# Fitting a nanobody to the helices and loop of PilT

How can a binder cover an oily surface without burying the polar groups scattered across it? This site on twitching motility protein PilT, from Aurantimonadaceae, poses that problem: its helices mix leucines and aromatic rings with charged side chains, and a neighboring loop exposes backbone that can form hydrogen bonds. Every structure and binding effect described here is a computational prediction, not a measurement.

The target, possibly a single domain of the protein: MTGYLLDTNIVSTLRRPDRIAPDILKRLHALPGDASFVSVMTIMEIEQGILLCQRRDPKQSDILREWFTAYRNALRPGLVLPITEDVAMACAAISIPNPRPRNDALIGATALVHDLTLVTRNVADFASIAGCRILDPWAA

The starting nanobody: EVQLQASGGGLVQAGGSLRLSCAASRSIILVYARGWYRQAPGKQRELVASIDFFGTTKYPDSVKGRFAISRDNAENTVYLQMNSLKPEDTAVYYCNTELSKKLEFWGQGTQVTVSS

Predicted structure:
Amino acid sequence: MTGYLLDTNIVSTLRRPDRIAPDILKRLHALPGDASFVSVMTIMEIEQGILLCQRRDPKQSDILREWFTAYRNALRPGLVLPITEDVAMACAAISIPNPRPRNDALIGATALVHDLTLVTRNVADFASIAGCRILDPWAA
Amino acid sequence: EVQLQASGGGLVQAGGSLRLSCAASRSIILVYARGWYRQAPGKQRELVASIDFFGTTKYPDSVKGRFAISRDNAENTVYLQMNSLKPEDTAVYYCNTELSKKLEFWGQGTQVTVSS
């Protein structure tokens, strides 16, 4: 069946669903919850953002931490995809001849290795990755 | 389309118990809140239990201590355990799922009738 990989900005956007237009939110919720994966790189990026926020706005950081803890607890086993040898090999291949930002390359490589459609608002960040299917819920 | 199927209603004597179930037709990425509401004839629909994304539950005083909401994310189901039922609990019970303040959906009602 068709599976999806949610990039970091999609996961972050879902934190505040009241800021999402209802038709966009419907599209996001049309994605199967048991086949919508995230990369371990997305976990790392969100954690880093919370830690950076802690210095500037401790109250906001606490809110983000509470949300992220609940989100991680709600993820079924297997929905957080690791960086495996195959993913690393694919990451290297898509970064030649032109280097890419490494986190994006790892996320794109994860989508390729697992034959997933990458869900993102930032199509330009991934558009040059050959064979990577991209879904932008805002483009429809 | 996500469909909500409420079940478990019926006729029960005062002091008895019932367990309502509300199954979603498929897994949803992120749910803001799920809840149970009831509506008796001639009355407005009222909240009887909710559980939010964080697991926080809320109950009105009229059912607190007697009703308990719980969820099973693996089965995409939320439950309402109703104990020590009273005739005034007689109503049609509805489940809902809130994705945002602007987007929610409701299951069909299930009748609960508590006889004296």

Numbering is sequential along each chain, not by an antibody scheme. Initially, nanobody CDR1 (positions 26–30) lies against the target's H29 and the loop after it. CDR2 rests F53 and F54 on the helix carrying target W67, while CDR3 reaches target P17, L25, K26 and H29. All substitutions are in the nanobody, and each variant is compared with the template, the best design so far.

## S27G+L103R

With S27G+L103R, predicted binding is much weaker. In the template, CDR1's S27 forms a backbone hydrogen bond with target G33, and CDR3's L103 lies against target L25 and K26. The variant has no reliable pose. Glycine may loosen the loop, and arginine brings positive charge near a lysine, but their effects cannot be separated.

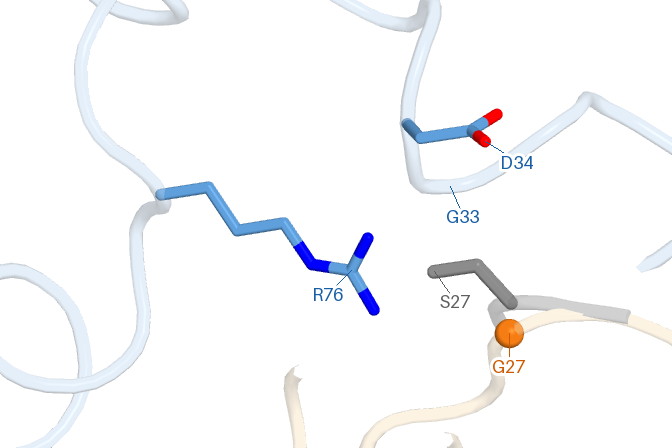
S27G laid onto the template's pose near target G33, D34 and R76, with the old side chain gray, the new one orange and target residues blue. These views use one predicted model apiece and draw its polar contacts as dashes; the text follows the consensus of the predictions, so the two can differ.

## I29F+F53L

I29F+F53L is predicted to bind more weakly. Nanobody I29 touches target L6, L31 and S36, whereas F29, in a shifted pose, meets target L14, P17, I20, L25, L28 and H29. In CDR2, L53 makes no lasting contact where phenylalanine covered target W67, A70 and Y71. The hydrogen bond from nanobody S27 to target G33 also goes, with R26 taking over that partner. The new packing apparently does not repay these losses.

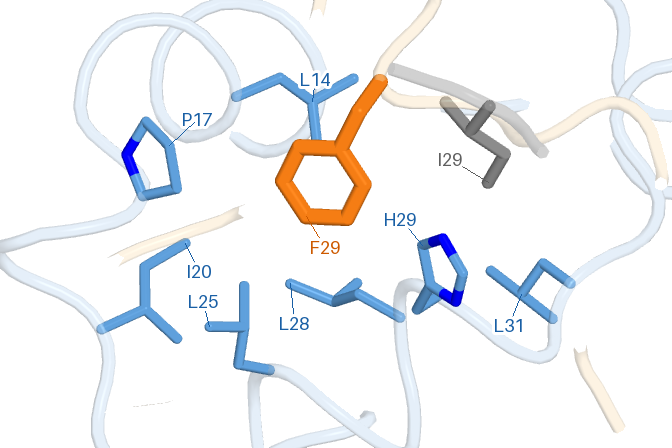
I29F with target L14, P17, I20, L25, L28, H29 and L31.

## F53D+S100E

By the score, F53D+S100E is far inferior, and no dependable pose emerges. The template sets F53 against target W67, A70 and Y71, and CDR3's S100 against target P17. Both become carboxylates, which are costly to strip of water on nonpolar surfaces. Glutamate may also be repelled by target D18.

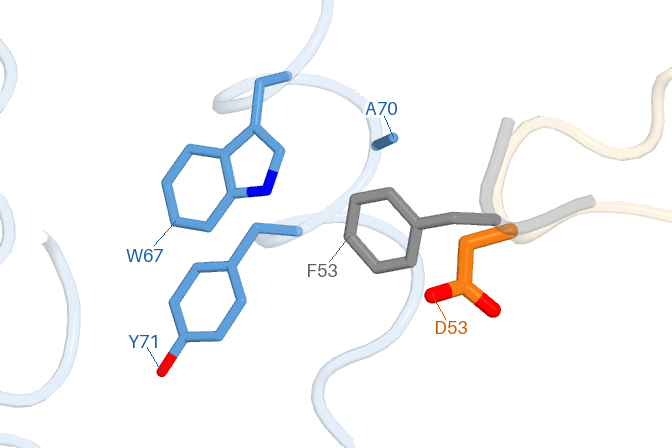
F53D superimposed on the template's pose, with target W67, A70 and Y71.

## L30V+L99A

Predicted binding weakens with L30V+L99A. Nanobody V30 keeps the backbone hydrogen bond to target H29 and touches L14, P17 and H29, but gives up leucine's contact with target Y71. In CDR3, A99 still meets target H29, with less surface to offer. Either shortening may leave the interface less well filled.

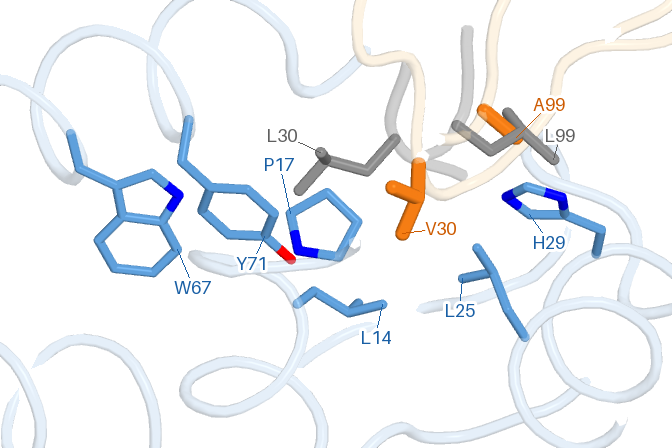
L30V and L99A among target L14, P17, L25, H29, W67 and Y71.

## L99Q+S100R

L99Q+S100R is predicted to bind much more weakly. The template's L99 and S100 rest on target H29 and P17, respectively, but the variant cannot be placed with confidence. Glutamine's amide and arginine's bulky charged group plausibly suit this largely nonpolar patch poorly, despite target D18 nearby.

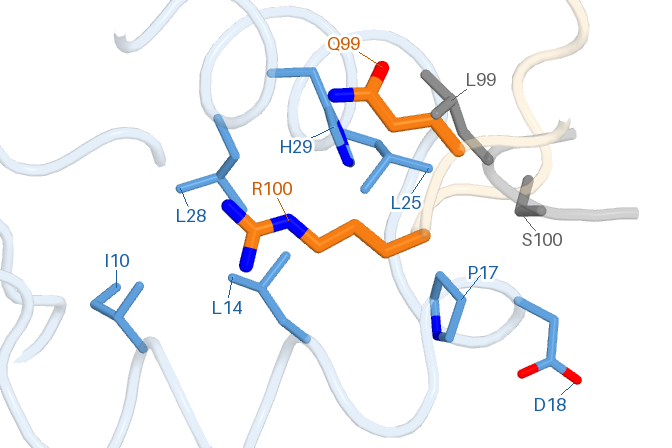
L99Q and S100R laid onto the template's pose, near target L14, P17, D18, L25 and H29.

## R26K+S100F

The R26K+S100F variant is inferior by the score. Nanobody R26 hydrogen-bonds to the backbone of target H29 and touches A30; lysine holds no steady contact. F100 extends serine's contact with target P17 to D18 and L25, while nanobody I29 loses target L6 and S36. Lysine keeps the charge, so arginine's reach and hydrogen-bonding geometry may be what matters, although the ring at 100 could also be disruptive.

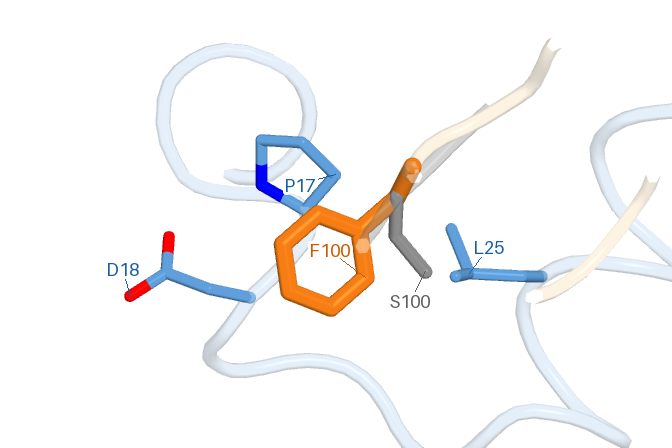
S100F beside target P17, D18 and L25.

## I28F+L30M

I28F+L30M is predicted to bind more tightly and becomes the template. Nanobody F28 touches target H29, as isoleucine did. M30 loses leucine's backbone hydrogen bond to target H29, but keeps Y71 and adds L14, a span that suits a long, flexible nonpolar chain. Nanobody I29 also reaches target L14, and S27 gains hydrogen bonds to target G33 and D34. The pair seems to reseat CDR1 as a whole, so neither substitution earns sole credit.

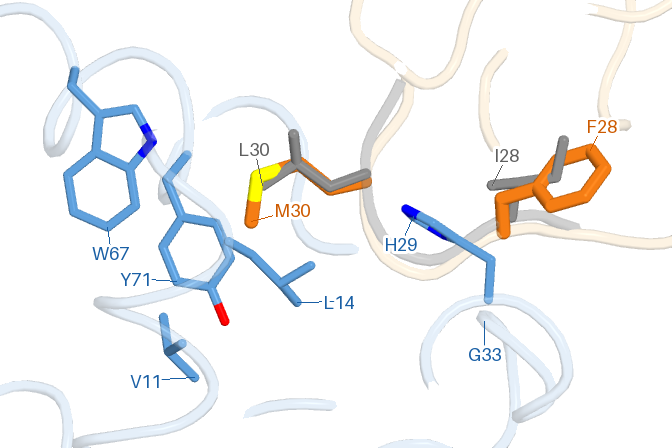
I28F and L30M with target V11, L14, H29, G33, W67 and Y71.

## F54Y+L103Y

Predicted binding is stronger with F54Y+L103Y, and both substitutions are carried forward. Nanobody Y54 covers the same target residues as phenylalanine: E66, W67 and A70. Y103 retains leucine's contacts with target L25 and K26 and adds H29. Tyrosine plausibly suits these mixed surfaces, offering a ring for packing and a hydroxyl that tolerates water, though neither shows a new hydrogen bond.

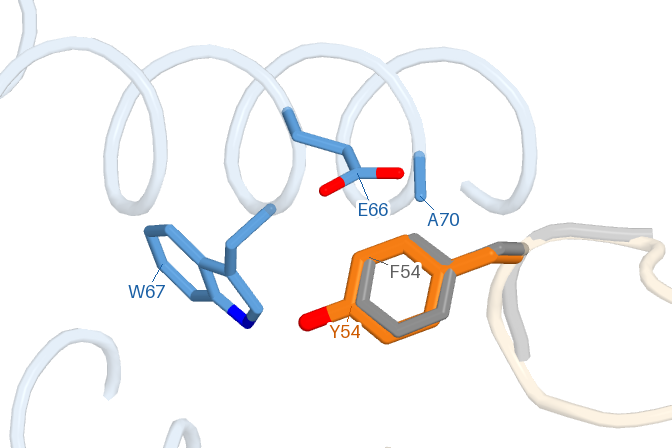
F54Y against target E66, W67 and A70.

## S27R+I29L

S27R+I29L is far inferior by the score and yields no trustworthy pose. In the current template, S27 hydrogen-bonds to the backbone of target G33 and D34, and I29 nestles against target L14 and L28. Arginine may be too large for serine's place, while leucine's different branching could alter the loop's fit.

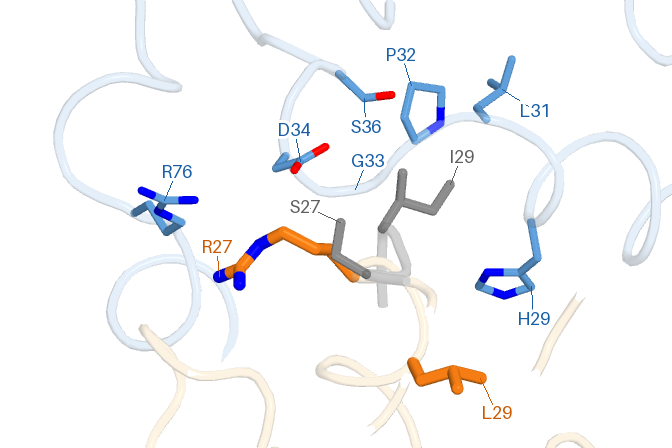
S27R and I29L overlaid on the template's pose, near target H29, L31, G33, D34, S36 and R76.

## F28I+K101R

For F28I+K101R, predicted binding is weaker. CDR3's R101 preserves lysine's packing and backbone hydrogen bond with target D18, and adds a salt bridge to it. Nanobody I28 touches target H29, which F28 only grazes in this template. However, nanobody I29 leaves target L14 and L28 for L31 and a backbone hydrogen bond to H29, and S27 loses its bond to target D34. F28 may therefore help by shaping CDR1 more than by touching the target.

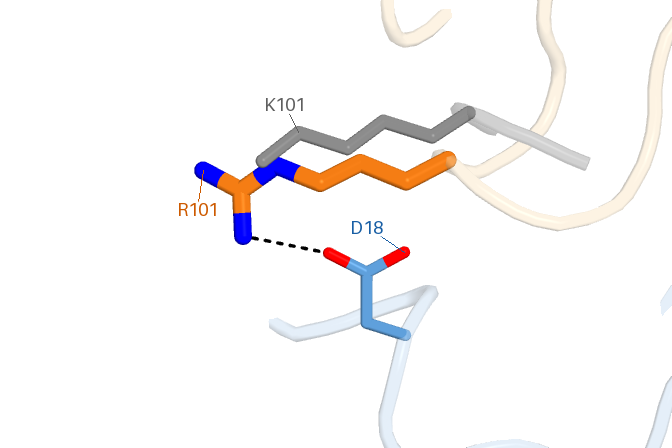
K101R beside target D18.

## F28L+Y54F

F28L+Y54F is predicted to bind more weakly. Like phenylalanine, nanobody L28 only brushes target H29 and G33, and F54 keeps tyrosine's contacts with target E66, W67 and A70. Again nanobody I29 trades target L14 and L28 for L31, and R26 loses its hydrogen bond to the backbone of target L31. This supports a shaping role for F28, although the missing hydroxyl at 54 may also count.

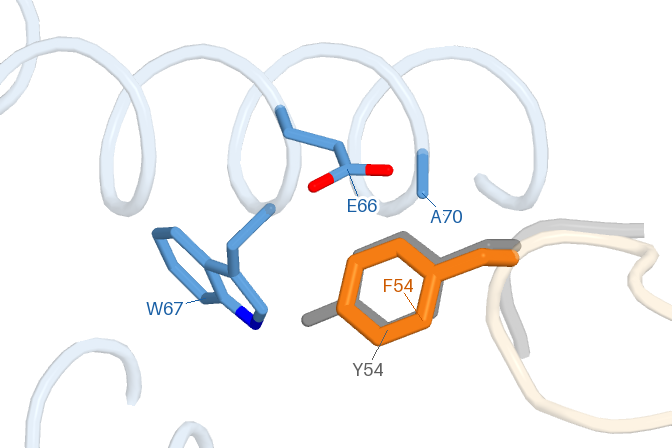
Y54F with target E66, W67 and A70.

## F28I+F53Y

The score rates F28I+F53Y far inferior. Nanobody I28 touches target H29, with the same CDR1 rearrangement seen in F28I+K101R. Y53 keeps phenylalanine's partners, target W67, A70 and Y71, so the contacts do not explain the larger loss. The added hydroxyl may be poorly accommodated, or R101 may have cushioned the earlier variant.

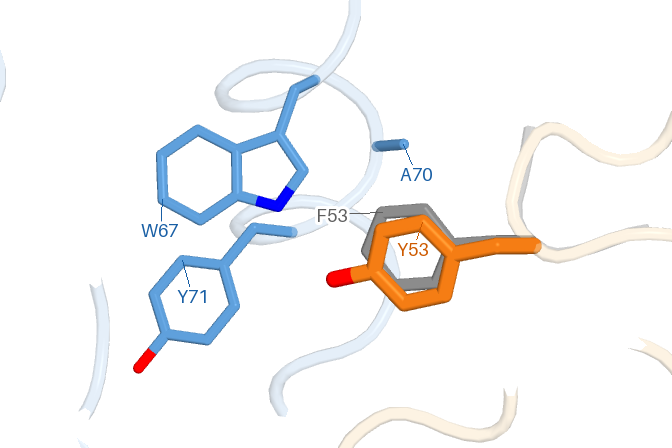
F53Y against target W67, A70 and Y71.

## S27K+K101F

Predicted binding is much weaker for S27K+K101F, which has no convincing pose. Lysine at 27 replaces the small serine bonded to the target's G33–D34 backbone and, like arginine, may crowd that loop. Phenylalanine at 101 removes a positive charge beside target D18, the residue that K101 contacts. Either could be responsible.

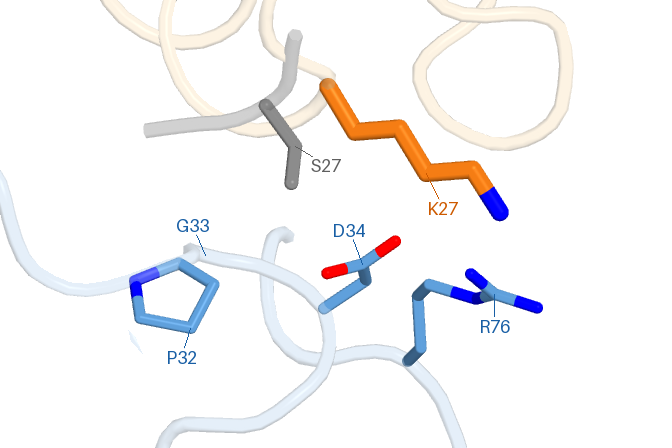
S27K placed on the template's pose, near target P32, G33, D34 and R76.

## R26L+I29E

R26L+I29E is predicted to bind far more weakly, and its position on the target is unresolved. Leucine's side chain cannot supply the hydrogen bonds that nanobody R26 makes to the backbone of target H29 and L31. Glutamate puts a charge where nanobody I29 meets target L14 and L28. Both substitutions appear to mismatch the local chemistry.

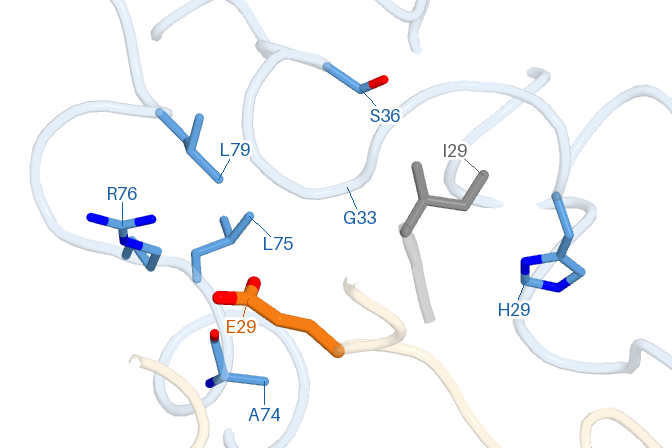
I29E laid onto the template's pose, with target H29, G33, S36, A74, L75, R76 and L79.

## S27G+Y54Q

S27G+Y54Q comes out far inferior by the score. Nanobody G27 still bonds to target G33 and D34 through its backbone, but lacks serine's hydroxyl and its packing on G33. Q54 barely reaches target E66, W67 and A70, which tyrosine covered. Losing the ring is a likely cost, though glycine may contribute, since both S27G variants fare very poorly.

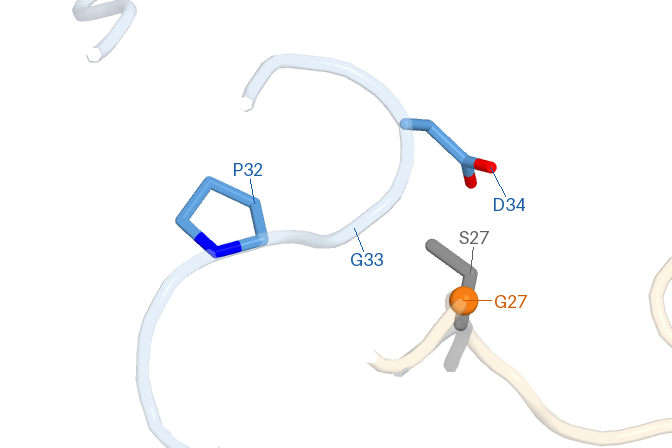
S27G beside target P32, G33 and D34.

## What this target asks of a binder

The best design carries I28F+L30M+F54Y+L103Y. It is predicted to bind far more tightly than the starting nanobody, with moderate confidence in the modelled interface.

Its sequence: EVQLQASGGGLVQAGGSLRLSCAASRSFIMVYARGWYRQAPGKQRELVASIDFYGTTKYPDSVKGRFAISRDNAENTVYLQMNSLKPEDTAVYYCNTELSKKYEFWGQGTQVTVSS

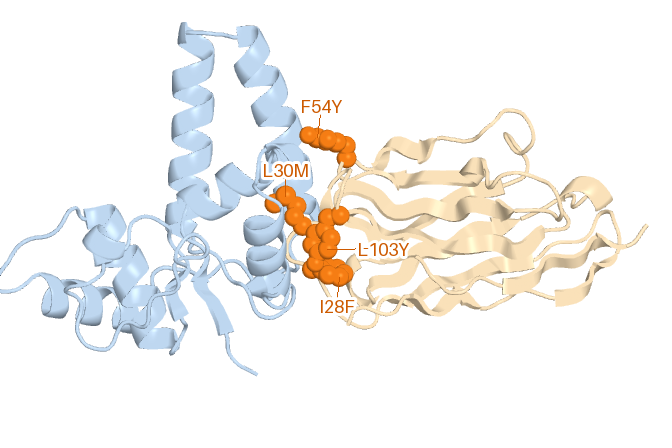
The final complex, with the target pale blue, the nanobody pale orange and side chains that differ from the start as orange spheres.

Because substitutions come in pairs, preferences at single positions remain inferences. In CDR1, the predictions favor arginine at 26 and serine at 27 to hydrogen-bond with the target's backbone at H29, L31, G33 and D34. They favor phenylalanine at 28, apparently for loop shape, with isoleucine at 29 and methionine at 30 filling the nonpolar surface formed by target L14, L28 and Y71.

In CDR2, they favor two rings over the helix bearing target W67: phenylalanine at 53 and tyrosine at 54. In CDR3, they favor leucine at 99 against target H29, a small serine at 100 against P17, a positive side chain at 101 beside D18, and tyrosine at 103 across L25, K26 and H29.

The predictions argue against charges on the nonpolar patches, glycine or long basic side chains at 27, and removal of the rings at 28, 53 or 54. They also discourage judging a substitution by its new contacts alone, since an added salt bridge or broader packing can accompany weaker predicted binding when CDR1 loses its fit.